User: The target is a dehydrogenase from Clostridiales Family XVII. Incertae Sedis.

Target sequence: MIAIARLADEARAEQMGQLFQTLLGLPPEQQREQMQALIGQMAEQATDAEYLALCRTNMTLAAQLPEPVLQGFLDLRRQAVAALPAAWQERDQRLLMEAFRTLPESVQAPIGRVMGL

Starting nanobody: QVQLVESGGGLVQAGGSLRLSCAASGRLSGILYTGWFRQAPGKEREIVGAILIRINFNYYADSVRGRVTISRDYAQNTVYLQMNSLKPEDTAVYYCAARIEEDDDDSGDFTYSIYWGQGTQVTVSS

Reply: All structures and changes in binding here are computed predictions, not measurements.

User: Numbering sequentially along each chain, what do the binder substitutions R54F and R99V do?

Reply: The design ranks worse, so the starting sequence stays. In CDR2, R54 only grazes target Q64, while F54 rests against Q64 and L65. In CDR3, V99 gives up arginine's hydrogen bond to the target's A63 backbone, though it also removes a positive charge near target R113. Binder I55 loses target F20, and binder D109 loses its hydrogen bond to target S106. These losses may outweigh the gains, but neither substitution can be blamed alone.

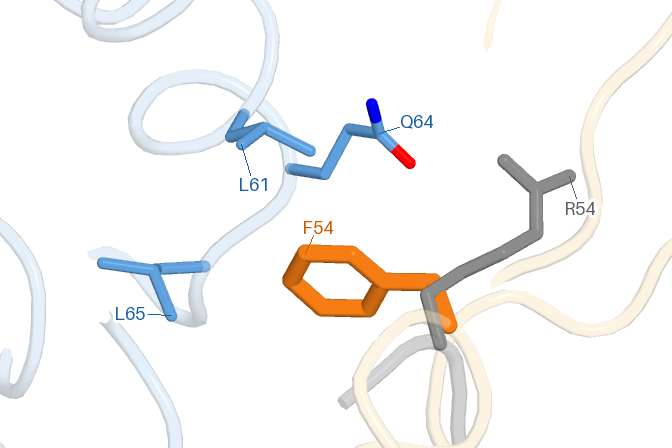
R54F beside target L61, Q64 and L65, with the old side chain gray, the new one orange and target residues blue. Dashes in these pictures mark polar contacts in a single prediction; the text goes by what most predictions agree on, which may be fewer bonds.

User: What about L32S with Y33L in CDR1?

Reply: The modelled interface deteriorates sharply, and both are dropped. Binder L32 originally lies against target Q64, and Y33 against the target's loop residues L65 and P66. With smaller side chains at both positions, the nanobody cannot be placed reliably, perhaps because too little nonpolar surface covers that loop.

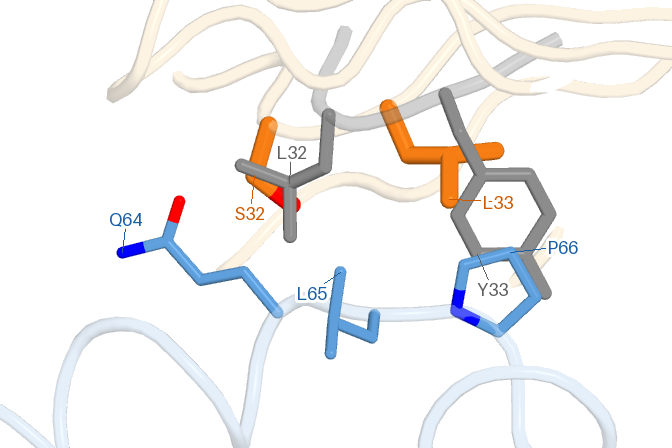
L32S and Y33L with target Q64, L65 and P66.

User: And L52Y in CDR2?

Reply: It ranks far worse and is not kept. Binder L52 sits against target P66, whereas the variant has no dependable binding position. Tyrosine may be too bulky for the space beside the proline.

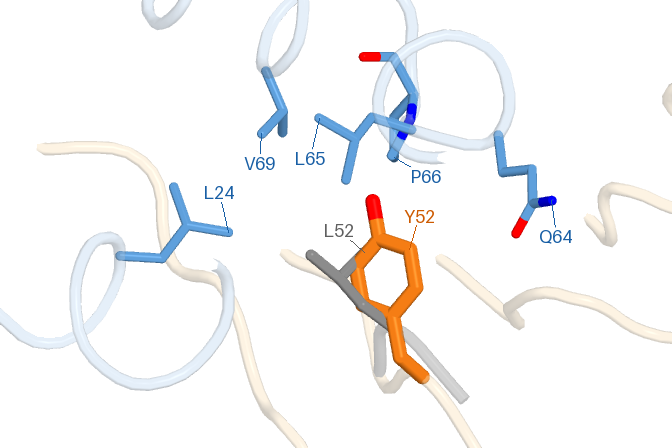
L52Y laid onto the earlier design's pose, near target L24, L65, P66 and V69.

User: How do D109V and F110I in CDR3 fare?

Reply: The ranking hardly moves, so the start remains the best design so far. V109 loses aspartate's contact with target P104 and its hydrogen bond to S106, while binder residue 110 just brushes target S106 either way. Those D109 contacts seem dispensable.

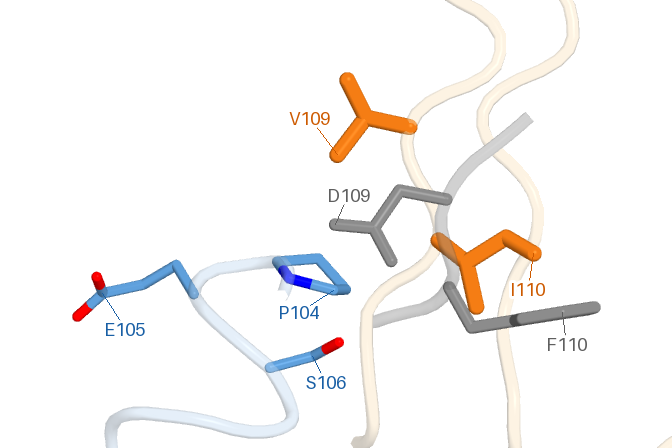
D109V and F110I with target P104, E105 and S106.

User: What does Y112H in CDR3 do?

Reply: The modelled interface improves, making this the best design so far. Histidine leans on target S106 as tyrosine does, so the local contact does not explain the gain. Elsewhere, binder R54 settles against target Q64 and the backbone of binder I55 gains a hydrogen bond to target Q21, suggesting a small shift in seating.

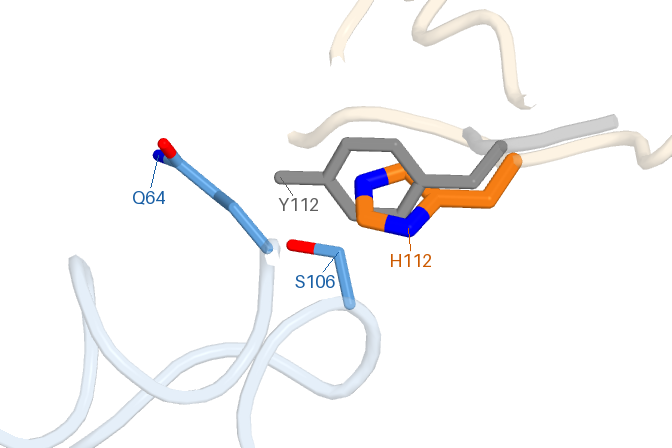
Y112H with target Q64 and S106.

User: What happens on adding L52F and F110Y?

Reply: They are predicted to weaken binding greatly, and neither is kept. Beforehand, binder L52 meets target P66 and F110 skims target S106; afterwards the placement is uncertain. The parallel with L52Y suggests that an aromatic ring fits poorly at 52, although F110Y could contribute.

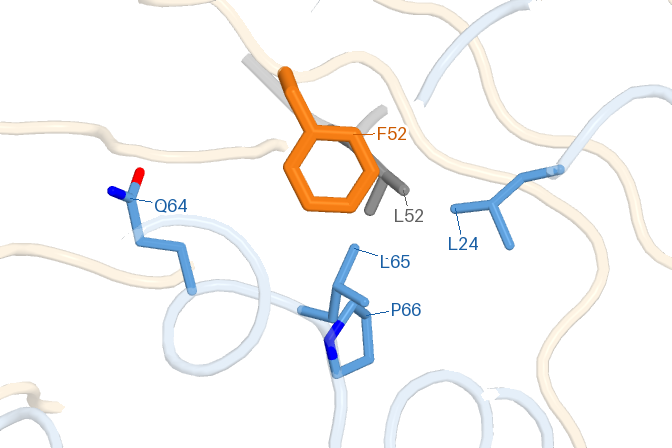
L52F with target L24, Q64, L65 and P66.

User: And N56K in CDR2?

Reply: This ranks better and is carried forward with H112. Both residues hydrogen-bond to target Q21 through the backbone, so no new lysine contact accounts for the result. Its neighbour I55 gains contact with target Q21 and L65 while leaving G17, and binder R54 eases off target Q64. The benefit may be indirect.

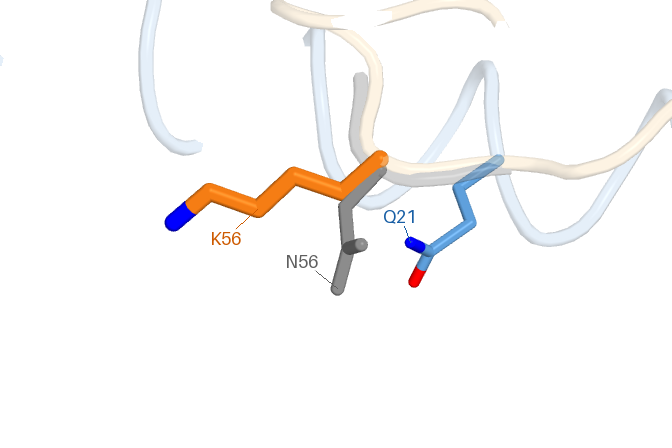
N56K beside target Q21.

User: What about F57L with H112F?

Reply: The design ranks far worse and is set aside. In CDR2, F57 spans target Q21, L24 and G25, but leucine reaches only L24. F112 still touches target S106. Binder I55 and R99 lose their hydrogen bonds to target Q21 and A63, and framework F37 leaves target P68. A broad ring probably covers the helix around G25 better than leucine, but the two substitutions are not separated here.

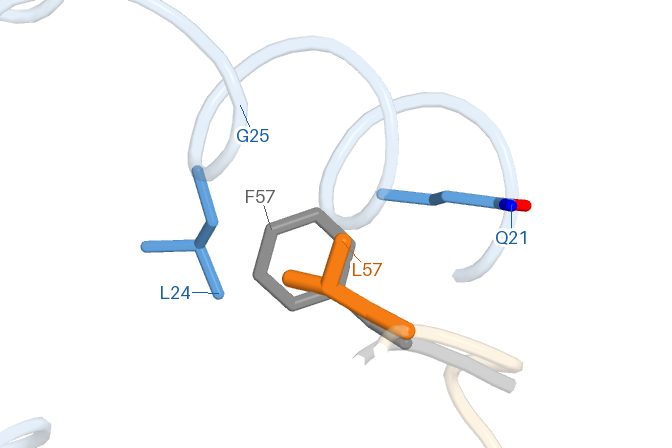
F57L with target Q21, L24 and G25.

User: How do I55D and D109Y compare?

Reply: The modelled interface deteriorates severely, so both are discarded. Binder I55, in CDR2, contacts target Q21 and L65, while D109 scarcely reaches target P104. The variant finds no reliable placement. Putting a charge against a largely nonpolar patch is a plausible cause, though D109Y may share the blame.

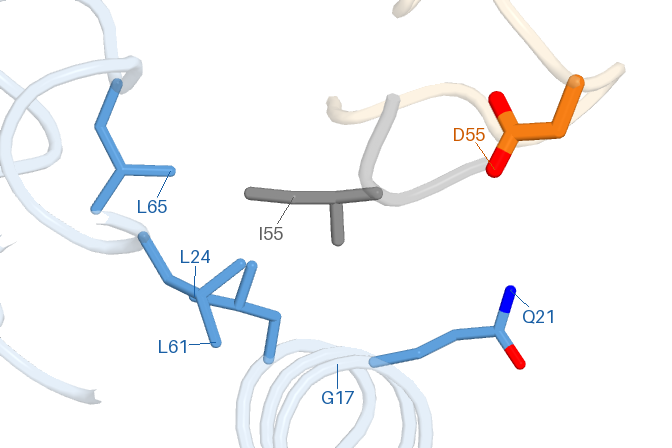
I55D laid onto the earlier design's pose, near target Q21, L24, L61 and L65.

User: And A50I with I55E?

Reply: This pair is also predicted to weaken binding greatly and is dropped. In CDR2, A50 lightly touches target P66, and I55 lies against target Q21 and L65; the new contacts are too uncertain to describe. An acid at 55 may again be costly to bury, or the larger I50 may crowd the proline.

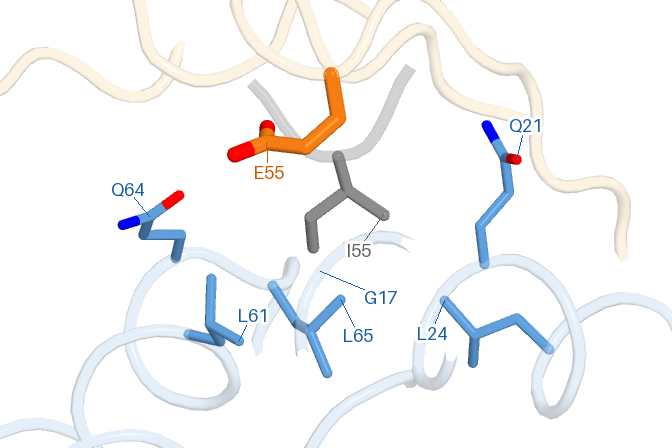
I55E laid onto the earlier design's pose, near target Q21, L24, L61 and L65.

User: What does R54V do alone?

Reply: Predicted binding is essentially unchanged, and R54 stays. Valine makes fuller contact with target Q64 than arginine does, but binder I55 stops resting on target Q21 and L65. The two effects may cancel.

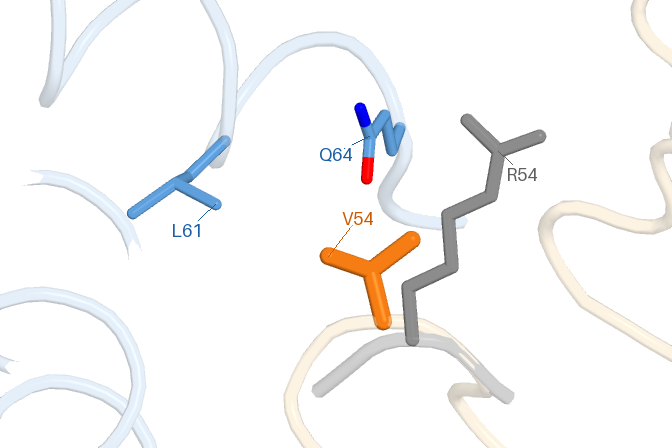
R54V with target L61 and Q64.

User: What about Y33W?

Reply: It ranks about level with the best design so far and is not adopted. Tryptophan covers target L65 and P66 as tyrosine does, so either ring seems acceptable. Binder D109 gains contact with target P104 and hydrogen bonds to S106, while binder F37, R99 and H112 lose their contacts with target P68, P110 and S106, respectively.

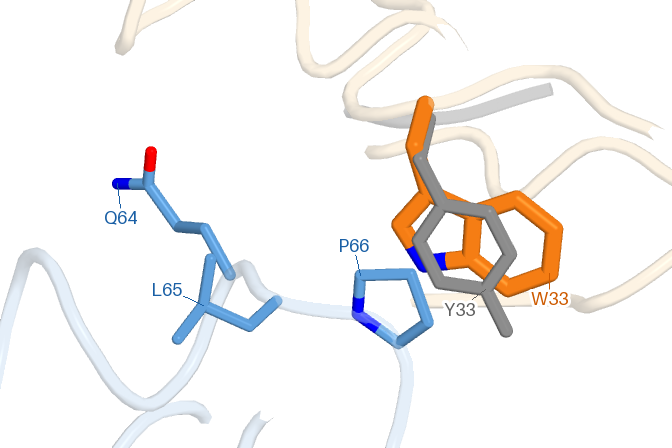
Y33W with target Q64, L65 and P66.

User: And Y33W together with L52I?

Reply: The pair is predicted to strengthen binding, and both are kept. I52 reaches target L65 as well as the P66 that leucine touches, while W33 keeps only P66. Binder R54 gains target L61 and Q64, although binder F37 leaves target P68 and I55 draws back from target Q21 and L65. Since Y33W alone changes little, L52I appears to make the difference, by itself or in concert with W33. Branching nearer the backbone may suit this loop without adding bulk.

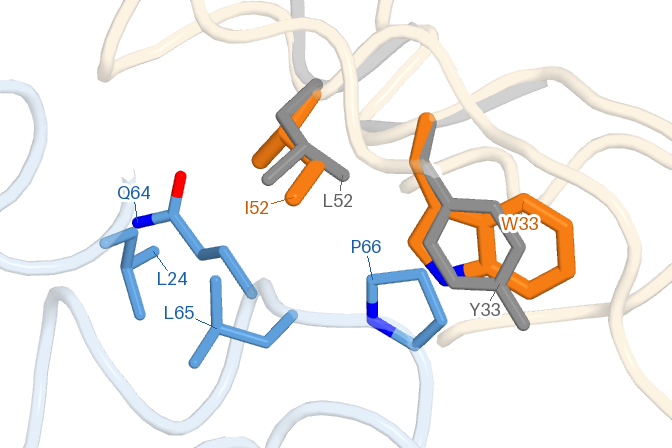
Y33W and L52I with target L24, Q64, L65 and P66.

User: How do A50T and I55L fare?

Reply: They rank far worse, and neither is retained. T50 sits more fully against target P66 than alanine, and L55 preserves both the contact with target F20 and the backbone hydrogen bond to Q21. Framework I47 loses target P68, and binder R54 loses target L61. The nanobody may be nudged out of position, but the contacts do not readily explain so large a drop.

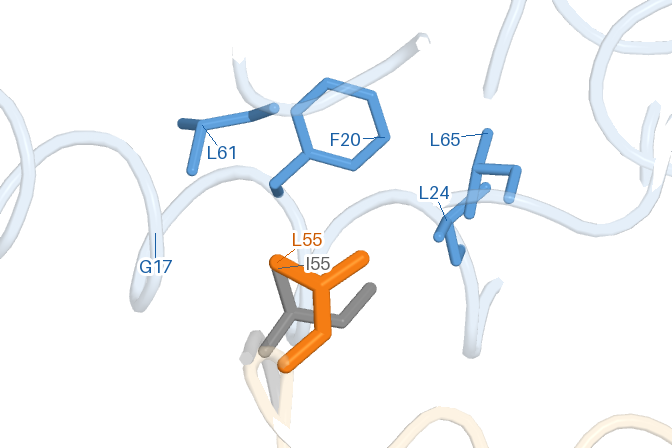
I55L with target G17, F20, L24, L61 and L65.

User: What about R54L with F57L?

Reply: The modelled interface deteriorates markedly, so the pair is dropped. L54 keeps arginine's contacts with target L61 and Q64, whereas L57 again holds target L24 but loses Q21 and G25. Binder R99 is no longer close to target R113, which does not rescue the design. Suspicion falls on the missing ring at 57, though F57L is not tested alone.

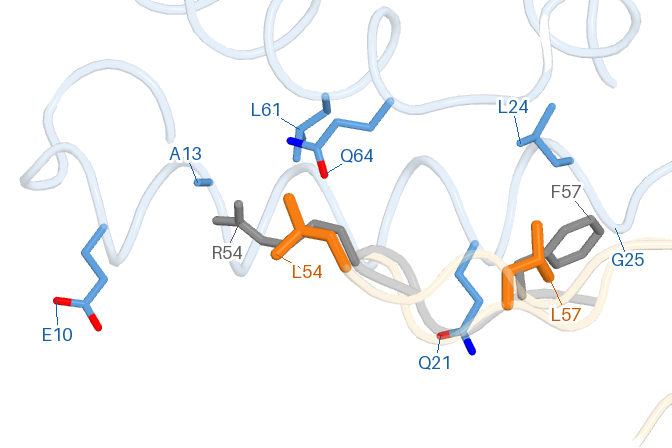
R54L and F57L with target Q21, L24, G25, L61 and Q64.

User: And D109R?

Reply: The design ranks much the same, so D109 stays. Aspartate only skirts target P104, E105 and S106, and arginine makes no lasting contact, while binder R99 regains its hydrogen bond to the target's A63 backbone. Tolerance of a charge reversal suggests that position 109 is peripheral.

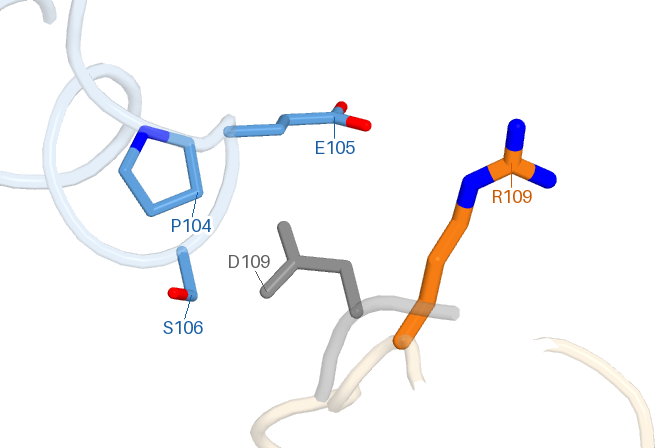
D109R with target P104, E105 and S106.

User: What do R99E and T111I in CDR3 do?

Reply: The modelled interface improves, and both are kept. R99 lies near the target's similarly positive R113; glutamate removes that likely repulsion and just grazes target L65, with no salt bridge evident. I111 brushes target S106, where threonine has no stable contact. Binder W33 regains target L65, binder E101 hydrogen-bonds to target S106, and binder H112 bonds to the target's A63 backbone. Charge relief may help, but the R99V design also has it and ranks worse, so the new contacts may matter too. Neither substitution earns sole credit.

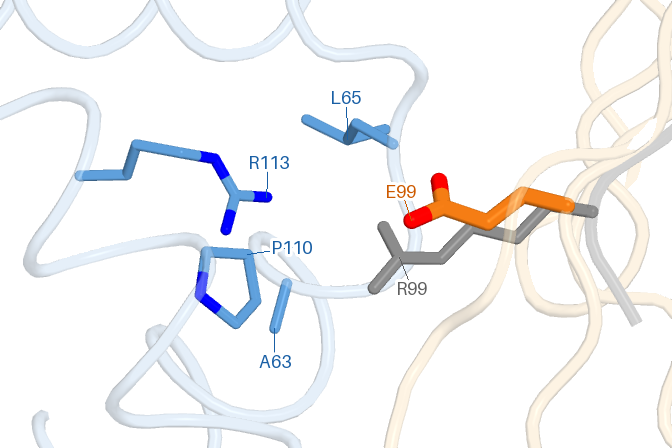
R99E with target A63, L65, P110 and R113.

User: Which design is best overall, and what does this target want from a binder?

Reply: The best carries Y33W, L52I, N56K, R99E, T111I and Y112H. It ranks far better than the start, and its interface is predicted with confidence.

Its sequence is: QVQLVESGGGLVQAGGSLRLSCAASGRLSGILWTGWFRQAPGKEREIVGAIIIRIKFNYYADSVRGRVTISRDYAQNTVYLQMNSLKPEDTAVYYCAAEIEEDDDDSGDFIHSIYWGQGTQVTVSS

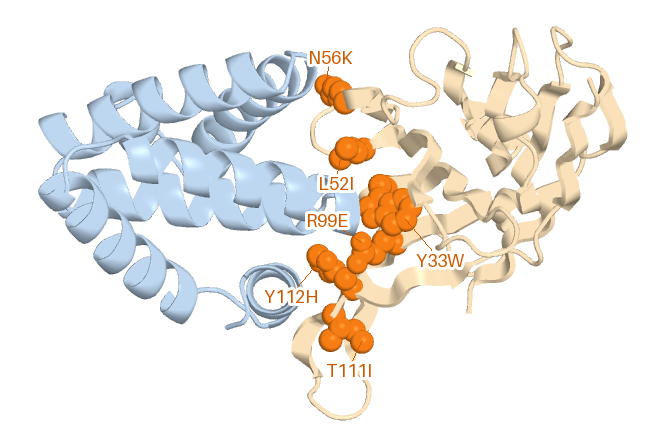
The whole final complex, with the target pale blue, the binder pale orange and side chains that differ from the start as orange spheres.

The predictions favor a snug, mostly nonpolar cover over the target's Q64 to V69 stretch. On the binder, that means an aromatic residue at 33 and isoleucine at 52 against target L65 and P66, flanked by binder L32, F37, I47, R54 and Y59. Against the target helix from G17 to G25, they favor isoleucine at 55, lysine at 56 and a phenylalanine ring at 57, with the backbones of 55 and 56 hydrogen-bonding to target Q21. In CDR3, they favor polar partners for target A63 and S106, supplied by binder H112 and E101, along with the E99 and I111 pair. Binder position 109 is permissive.

The predictions argue against aromatic bulk at binder 52 and against shrinking 32 and 33 together. On the evidence of paired substitutions only, they also discourage acids or leucine at 55, larger residues at 50, and losing the ring at 57.